The target is a phage head-tail connector protein from Virgibacillus.

Target sequence: MEVTEVKNILNNQNIDEGYLSTAIPLFIDYANNYCNQSYEANELPGGVKVFVAKACEYNMQKVGLKSFRMGEVSYSYETDFPKTLKDYLKPYRRVGFN

Starting antibody Fv, numbered sequentially along each chain: VH: QVQLQESGAEVMKPGASVKISCKATGYTFAEYDMEWMKQRPGGGLEYIGEIIPHVSLTYYNEKFKGKATFTADTSSNTAYMQLSSLTSEDSAVYYCARSFGKADYWGQGTTLTVSS VL: DIELTQSPATLSVTPGDSVSLSCRASQSISDYLHWYQQKSHEPPRLLIKYVSKSMSGIPSRFSGSGSGTDFTLSINSVETEDFGMYFCGQSYIPPSTFGGGTKLEIK

This is the structural model for those sequences.
């Protein structure tokens, strides 16, 4: 999943690309853990892509950028998302033996 | 064995609408997207767009906005494409394809002929 | 939209010949390039995903290579069943797009 794809899904070209480059892998990993899946970053179902994009946006708005100074950026990443976001992942969840 | 069975060939008059169905078997329907493609005589392939069935979220290639409308029925494992305001330019073979980052399995195609 | 340019438009060959089909992208698409075969009166069939990863059941005489903007499908020792159309397709940025195709035909 590429930075440009996230910007297009969100219809927002102004999102910091450094942030997205860091956040996208983290939220793919979140989706994989939540679904008990092993999706590769270049081979995602559409609902997972939409989840990742919206998770990037949600994180920015709630806990995201703590500060942005000359070349120093600090990010906090959400570890729990609203049900409405997680519903994009529902059909990908495997009934697993944990 | 993934199978996508499309509805039969259609002969339509200009200005009509048509709805093509694509029934999926051999996989969990809600886990994959469904893409739609157009192939005119001469062989060129065009991506029309796709649907995420469980949320009915659609993406349309700009060239087909207002022409194509996608729906899906997860209870019957069937995706649909409606083509509206038909013209002779809509005469083509239309494919559905299962999508997982790219189209992997394709239906047999639905031939649409629009003639007066 | 990302344009894919395939060359040549037609390859006329004798069974047993080895051939290469070219696909060029208008911008880098990383490795998001896929190869499809379409025989007469059949739907397209995915042969190779992500440049070089063969689908299950694809004969080993088919191989893919390239990166970025330049991609190649190679067929070592063409068989009679291989004649038909070959398309490249990209899944890097929506809308997905296809090349114009290369027709592989008997000489």
């Amino acid at each position: 999943m590429e930075v440009t794809e996230v910007k297009n899904i969100l219809n927002n070209q102004n999102i910091d690309e450094g942030y997205l480059s860091t956040a996208i892998p983290l939220f793919i990993d979140y989706a994989n853990n939540y679904c008990n899946q092993s999706y590769e970053a270049n081979e995602l179902p559409g609902g997972v892509k939409v989840f990742v994009a919206k998770a990037c946006e949600y994180n920015m708005q709630k806990v995201g950028l703590k500060s942005f100074r000359m070349g120093e950026v600090s990010y906090s990443y959400e570890t729990d998302f609203p049900k409405t976001l997680k519903d994009y992942l529902k059909p990908y969840r495997r009934v697993g033996f944990n | 064995q993934v199978q996508l069975q499309e509805s039969g060939a259609e002969v339509m008059k200009p200005g009509a609408s048509v709805k093509i169905s694509c029934k999926a078997t051999g996989y969990t329907f809600a886990e994959y997207d469904m893409e739609w493609m157009k192939q005119r005589p001469g062989g060129g392939l065009e991506y029309i767009g796709e649907i995420i069935p469980h949320v009915s979220l659609t993406y349309y290639n700009e060239k087909f906005k207002g022409k194509a409308t996608f729906t899906a029925d997860t209870s019957s494992n069937t995706a649909y494409m409606q083509l509206s305001s038909l013209t002779s330019e809509d005469s083509a073979v239309y494919y559905c394809a299962r999508s997982f980052g790219k189209a992997d399995y394709w239906g047999q195609g639905t031939t649409l002929t629009v003639s007066s | 939209d990302i344009e894919l340019t395939q060359s040549p438009a037609t390859l006329s060959v004798t069974p047993g010949d080895s051939v290469s089909l070219s696909c060029r992208a208008s911008q880098s698409i990383s490795d998001y390039l896929h190869w499809y075969q379409q025989k007469s009166h059949e739907p397209p069939r995915l042969l190779i995903k992500y440049v070089s990863k063969s689908m299950s059941g694809i004969p080993s005489r088919f191989s893919g290579s390239g990166s970025g903007t330049d991609f190649t499908l190679s067929i070592n020792s063409v068989e009679t069943e291989d004649f038909g159309m070959y398309f490249c397709g990209q899944s890097y940025i929506p809308p997905s797009t296809f090349g114009g195709g290369t027709k592989l035909e008997i000489k």

Every structure and effect described here comes from a computational prediction, not from a measurement.

We begin with heavy-chain D33Y + light-chain Y32R, and predicted binding is sharply reduced. The original aspartate hydrogen-bonds to the backbone of target G46, while the original tyrosine hydrogen-bonds to target E2 and lies against N42. The variant cannot be placed reliably, so its contacts are unknown. A bulky ring may fit poorly beside G46, but this step cannot separate the two edits. The starting antibody remains our working design.

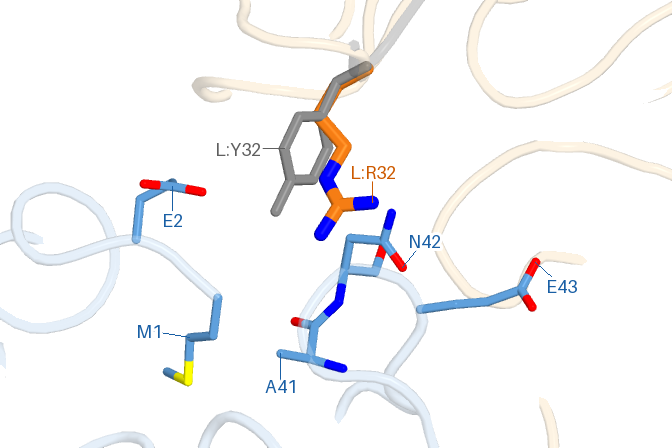
Light-chain Y32R, laid onto the earlier pose near target M1, E2 and N42, with the old side chain gray, the new one orange and target residues blue. In every panel, a dashed line is a polar contact in that particular model; the description keeps to bonds found in a majority of the models.

Step two, heavy-chain D33L + K102R, is strongly disfavored by the calculation and is dropped. With no dependable structure, we have only chemistry to go on. Arginine could in principle keep the lysine's salt bridge to target E43, whereas a leucine side chain cannot hydrogen-bond to G46, which makes it the likelier problem.

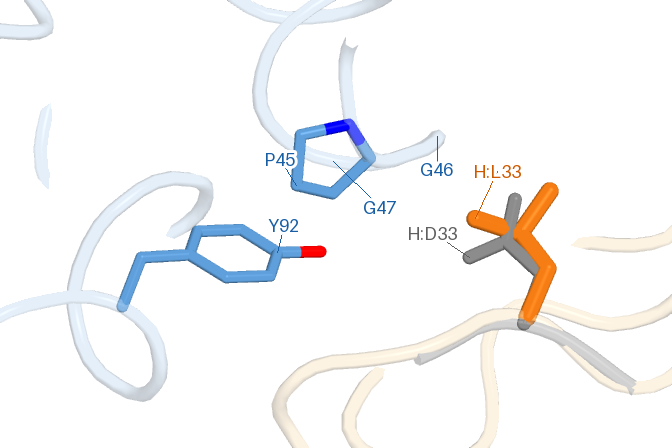
Heavy-chain D33L, overlaid on the earlier pose beside target P45, G46 and G47.

Next comes heavy-chain I52L + light-chain K49L, which is expected to be a much weaker binder. In the working design, the isoleucine rests on target G46 and G47, and the lysine, a framework residue, pairs with target E43. The new arrangement is uncertain; lost charge, altered shape against the glycines, or both could be responsible. We keep neither edit.

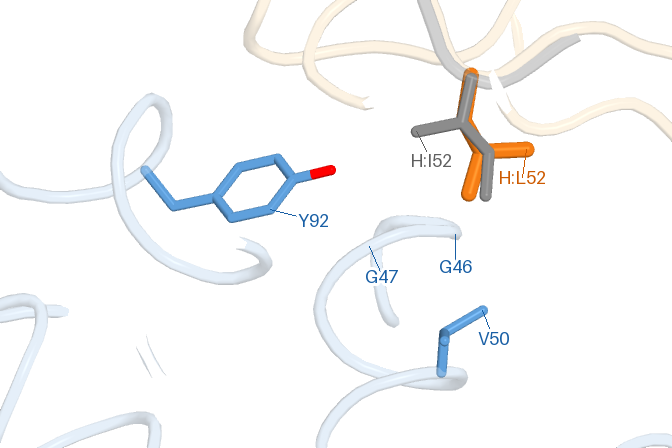
Heavy-chain I52L, overlaid on the earlier pose near target G46, G47 and V50.

In step four, heavy-chain I52L + L57Q is predicted to be very damaging, and we discard it. Heavy-chain L57 makes a hydrophobic contact with target V50, which a polar glutamine would probably serve less well. No clear binding mode emerges, and although I52L now appears in two poor variants, it has not been tested alone.

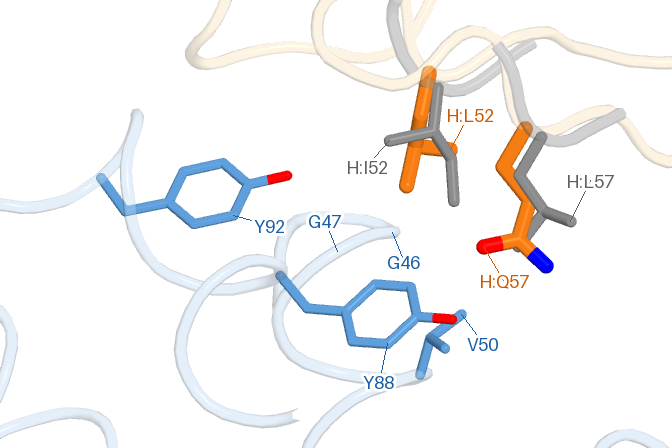
Heavy-chain I52L + L57Q, overlaid on the earlier pose near target G47, V50 and Y88.

With heavy-chain H54F + F100H, predicted binding is greatly reduced. The original histidine hydrogen-bonds to the backbone of target Y88 and touches P91 and Y92; the original phenylalanine sits against target Y39, E43 and P45. The variant's placement is unresolved, but exchanging the rings plausibly costs a hydrogen bond at one site and hydrophobic packing at the other. The working design stands.

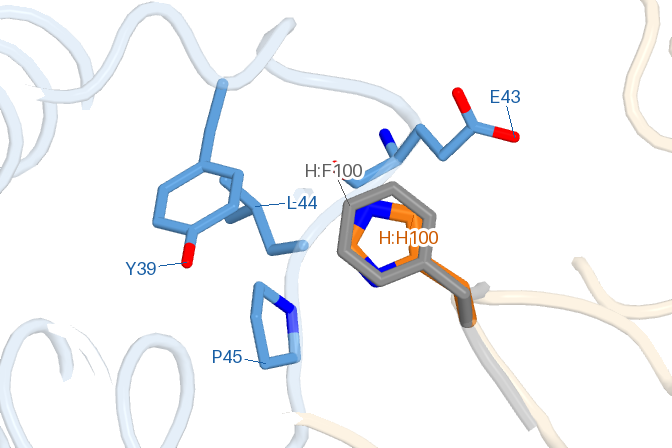
Heavy-chain F100H, overlaid on the earlier pose beside target Y39, E43 and P45.

Step six, light-chain Y92L + I93L, is favored by the calculation. Both positions are in CDR-L3, facing the target's N-terminal region. Where the tyrosine touched E2, leucine 92 touches both E2 and E5. Where the isoleucine only grazed T4 and N8, leucine 93 settles against T4. Even charged and polar residues offer carbon atoms to pack on, so a closer fit is a reasonable explanation, though we cannot divide the credit. Both leucines enter the working design.

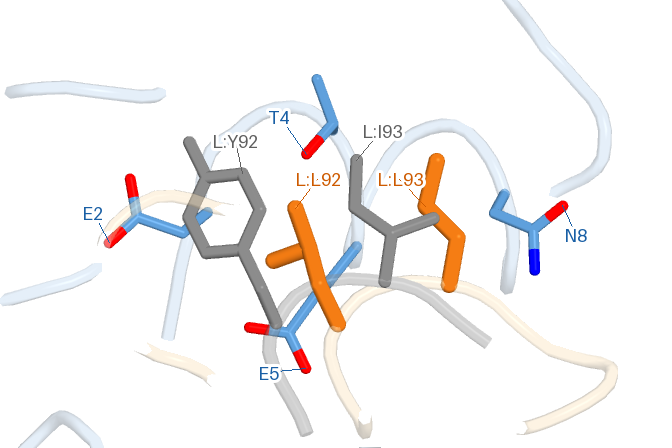
Light-chain Y92L + I93L with target E2, T4, E5 and N8.

From there, light-chain Y50R + L92K is predicted to be severely damaging. The tyrosine, in CDR-L2, hydrogen-bonds to the backbone of target N42 and lies against N42 and E43, while the leucine covers target E2 and E5. Positive charges look attractive near these glutamates, yet no convincing complex results. Perhaps charge cannot replace the existing packing. We leave both edits behind.

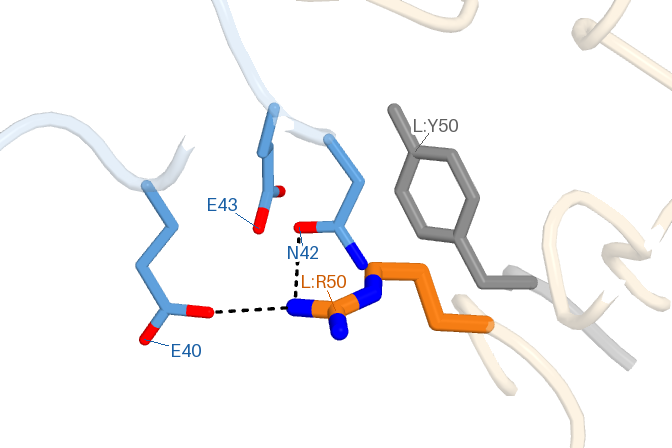
Light-chain Y50R with target E40, N42 and E43.

Step eight tries light-chain S30L + L92G, and the variant is expected to be a far weaker binder. The serine, in CDR-L1, only brushes target E2. Glycine at 92 removes the side chain that meets E2 and E5 and may loosen the loop, although there is no trustworthy structure to confirm this. The working design is unchanged.

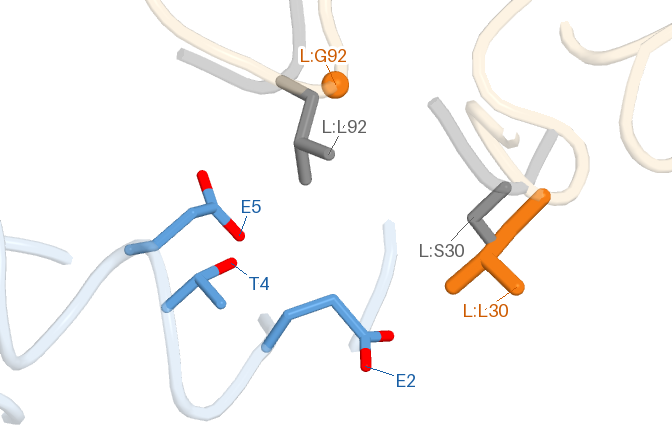
Light-chain S30L + L92G with target E2, T4 and E5.

Now take heavy-chain K102Y + light-chain L93Q. The calculation strongly disfavors the pair, so it is set aside. Tyrosine cannot reproduce the lysine's salt bridge to target E43, and glutamine puts a polar group where leucine met target T4. Either might matter, but the new contacts are undetermined and the cause stays open.

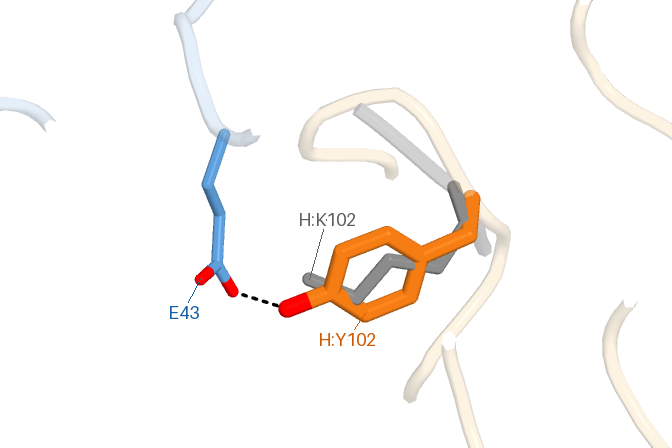
Heavy-chain K102Y with target E43.

In step ten, heavy-chain D33N + F100K reduces predicted binding by a wide margin. Asparagine keeps roughly the aspartate's shape beside target G46 but gives up the charge, and lysine replaces the ring lying against target Y39 and P45. The antibody finds no well-defined position, possibly because both the backbone hydrogen bond and the aromatic packing suffer. Neither edit goes forward.

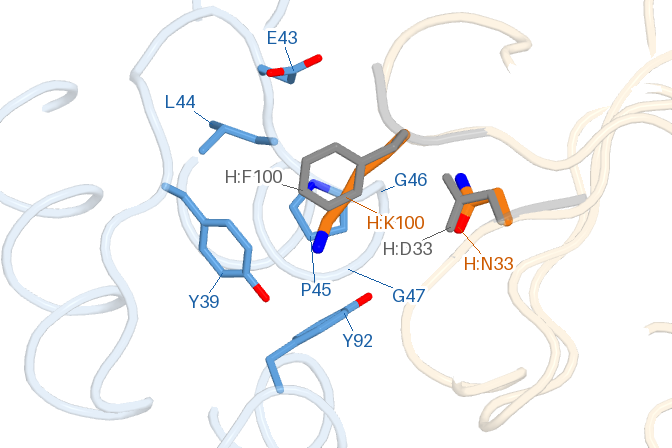
Heavy-chain D33N + F100K, overlaid on the earlier pose near target Y39, P45 and G46.

Step eleven combines heavy-chain G101S + light-chain Y32R, and predicted binding is improved. The glycine, in CDR-H3, hardly reached target L44 and K49. Serine hydrogen-bonds to the L44 backbone and to K49, and also touches E43. On the light chain, Y32 by now hydrogen-bonds to target E5 and the M1 backbone and lies against E2 and N42. Arginine keeps the N42 contact and forms salt bridges with both E2 and E5, a natural match for this acidic patch. Nearby, light-chain Y50 gains a hydrogen bond to target E43.

We keep both edits. Notice that Y32R was also part of step one, with a different partner and background: a poor result for a pair need not condemn both members.

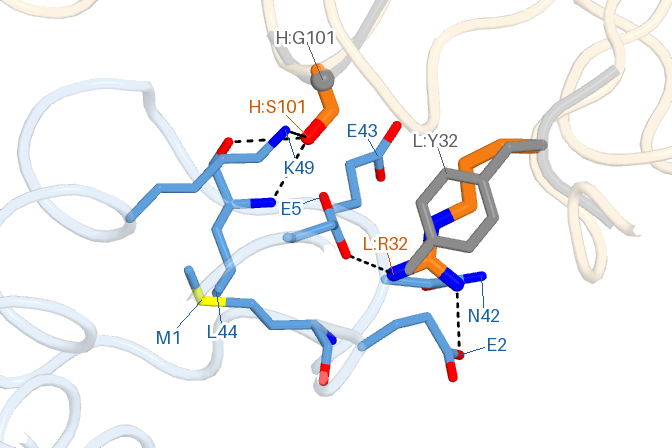
Heavy-chain G101S + light-chain Y32R with target E2, E5, N42, L44 and K49.

Next is light-chain S30P + L93P, which is heavily disfavored by the calculation. At this stage the serine hydrogen-bonds to target E2, and the leucine lies along T4, E5 and N8. The variant has no reliable geometry, but prolines would remove the hydroxyl, shorten the hydrophobic reach and perhaps distort both loops. We stay with the working design.

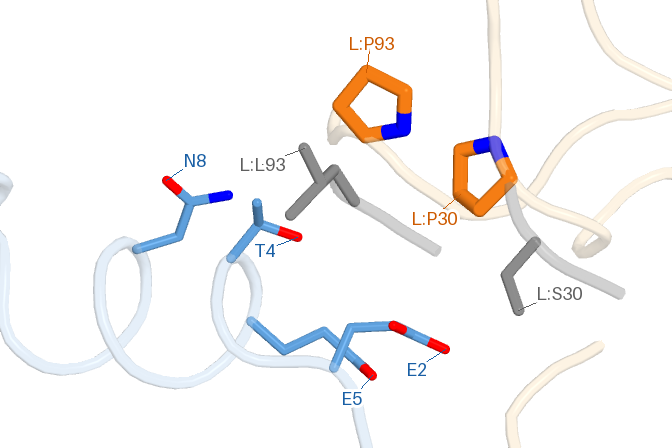
Light-chain S30P + L93P with target E2, T4, E5 and N8.

Step thirteen, heavy-chain D33E + light-chain P94L, is predicted to be advantageous. Glutamate preserves the negative charge and the hydrogen bond to the target G46 backbone, and the longer side chain also rests against G46. The proline scarcely met target N8, whereas leucine hydrogen-bonds to it through its own backbone, so any benefit there may come from freeing the main chain.

The surroundings shift too. Light-chain K53 gains a salt bridge to target E43 as heavy-chain K102 loses its own, and heavy-chain S101 and I52 lose their packing against E43 and G46, respectively. Evidently the K102 bridge is dispensable in this setting. Both edits are carried forward.

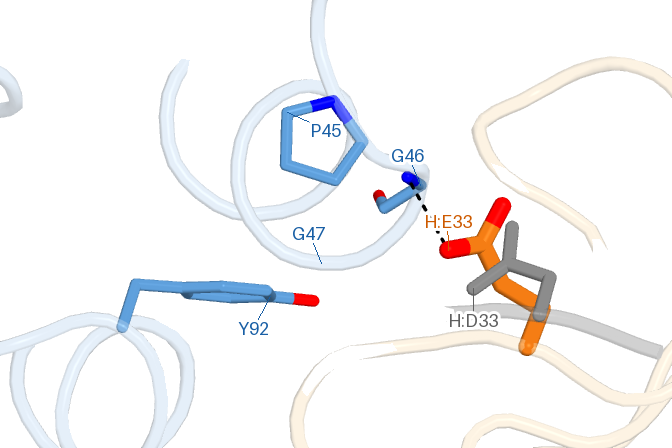
Heavy-chain D33E with target P45, G46, G47 and Y92.

With light-chain L92R + L94Y, we get what is expected to be a much weaker binder. The leucines provided packing against target E2 and E5 and the backbone bond to N8; what replaces these is unclear. Arginine might compete with light-chain R32 for the same glutamates, or tyrosine might crowd the target helix. Both leucines stay.

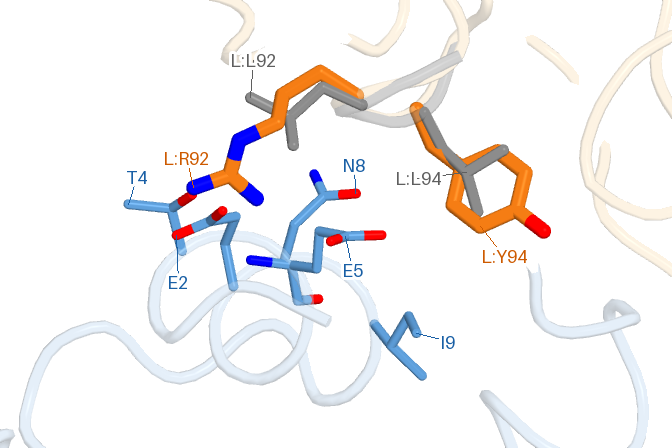
Light-chain L92R + L94Y, overlaid on the earlier pose near target E2, E5, N8 and I9.

Step fifteen is heavy-chain E33L + V55W, and predicted binding is steeply reduced. Leucine again removes the carboxylate that engages target G46, while tryptophan puts a large ring where a compact valine touched target Y88. Without a credible complex, we can only suspect a lost hydrogen bond, crowding, or both. The pair is rejected.

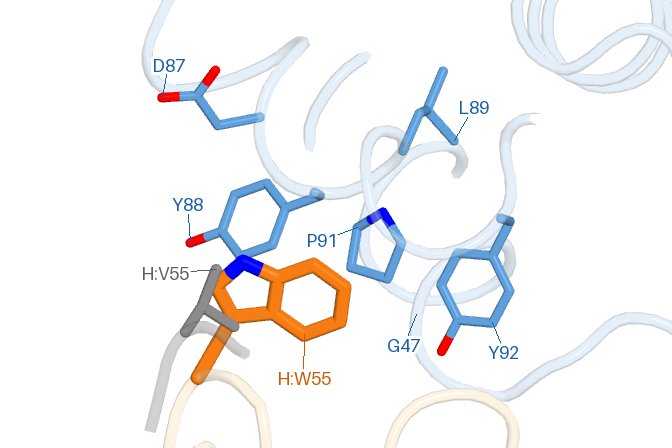
Heavy-chain V55W with target D87, Y88, P91 and Y92.

Step sixteen brings heavy-chain E31K + L57Y, and the calculation favors it. The glutamate formed a salt bridge with target R94 at the start, but by now only skims P45, P91 and Y92. Lysine rests against P91, suggesting a role for its hydrocarbon stem. Tyrosine at 57 retains the leucine's contact with target V50 and extends to Y88, plausibly covering more of this hydrophobic surface.

Elsewhere, heavy-chain A30, I52 and V55 gain contacts with target P91, V50 and D87, respectively. In exchange, target E43 loses its contact with heavy-chain F100 and its salt bridge with light-chain K49, and heavy-chain S101 loses its hydrogen bond to target K49. Both edits join the working design.

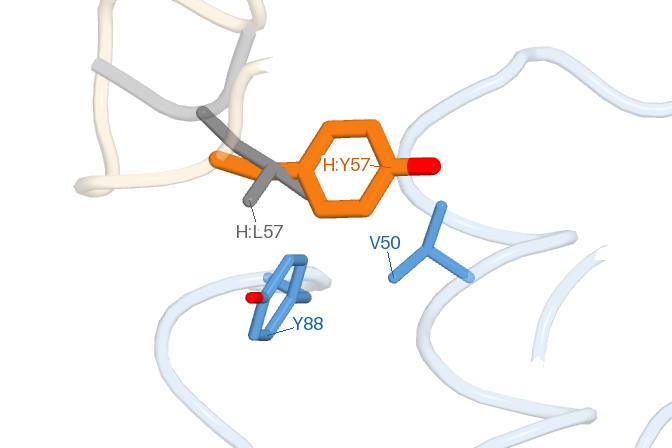
Heavy-chain L57Y with target V50 and Y88.

That gives us the best design of the series, predicted to bind far better than the start. It carries heavy-chain E31K + D33E + L57Y + G101S and light-chain Y32R + Y92L + I93L + P94L, and its interface is modelled with confidence.

Final sequence: VH: QVQLQESGAEVMKPGASVKISCKATGYTFAKYEMEWMKQRPGGGLEYIGEIIPHVSYTYYNEKFKGKATFTADTSSNTAYMQLSSLTSEDSAVYYCARSFSKADYWGQGTTLTVSS VL: DIELTQSPATLSVTPGDSVSLSCRASQSISDRLHWYQQKSHEPPRLLIKYVSKSMSGIPSRFSGSGSGTDFTLSINSVETEDFGMYFCGQSLLLPSTFGGGTKLEIK

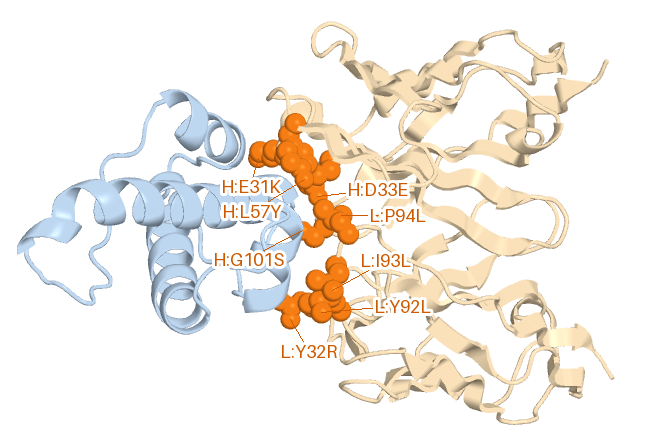
The whole final complex, with the target pale blue, the binder pale orange and side chains that differ from the start as orange spheres.

So what does this target want from a binder? Every edit came in a pair, so the preferences at single positions are inferences. Around target L44 to G46, the predictions favor polar side chains that reach the backbone: a carboxylate at heavy-chain 33 and a small hydroxyl at heavy-chain 101. Beside them, the ring of heavy-chain F100 covers target Y39, L44 and P45.

On the helical surface formed by target V50, D87, Y88, P91 and Y92, they favor close packing from heavy-chain A30, K31, I52, V55 and Y57, with H54 supplying a ring that also hydrogen-bonds to the target backbone.

From the light chain, they favor well-placed positive charge: R32 for target E2 and E5, and K53 for target E43, with Y50 packed alongside. Against the target's N-terminal helix they favor leucines at light-chain 92 to 94, two packing and the third offering its backbone to N8.

The disfavored pairs suggest what to avoid. In the heavy chain, be wary of removing the acid at 33, reshaping I52, H54 or V55, or making 57 a glutamine or 100 polar. In the light chain, be wary of losing the ring at 50, placing prolines at 30 and 93, or putting glycine or a basic residue at 92. Even beside an acidic patch, the predictions favor charge at some positions and hydrophobic fit at others.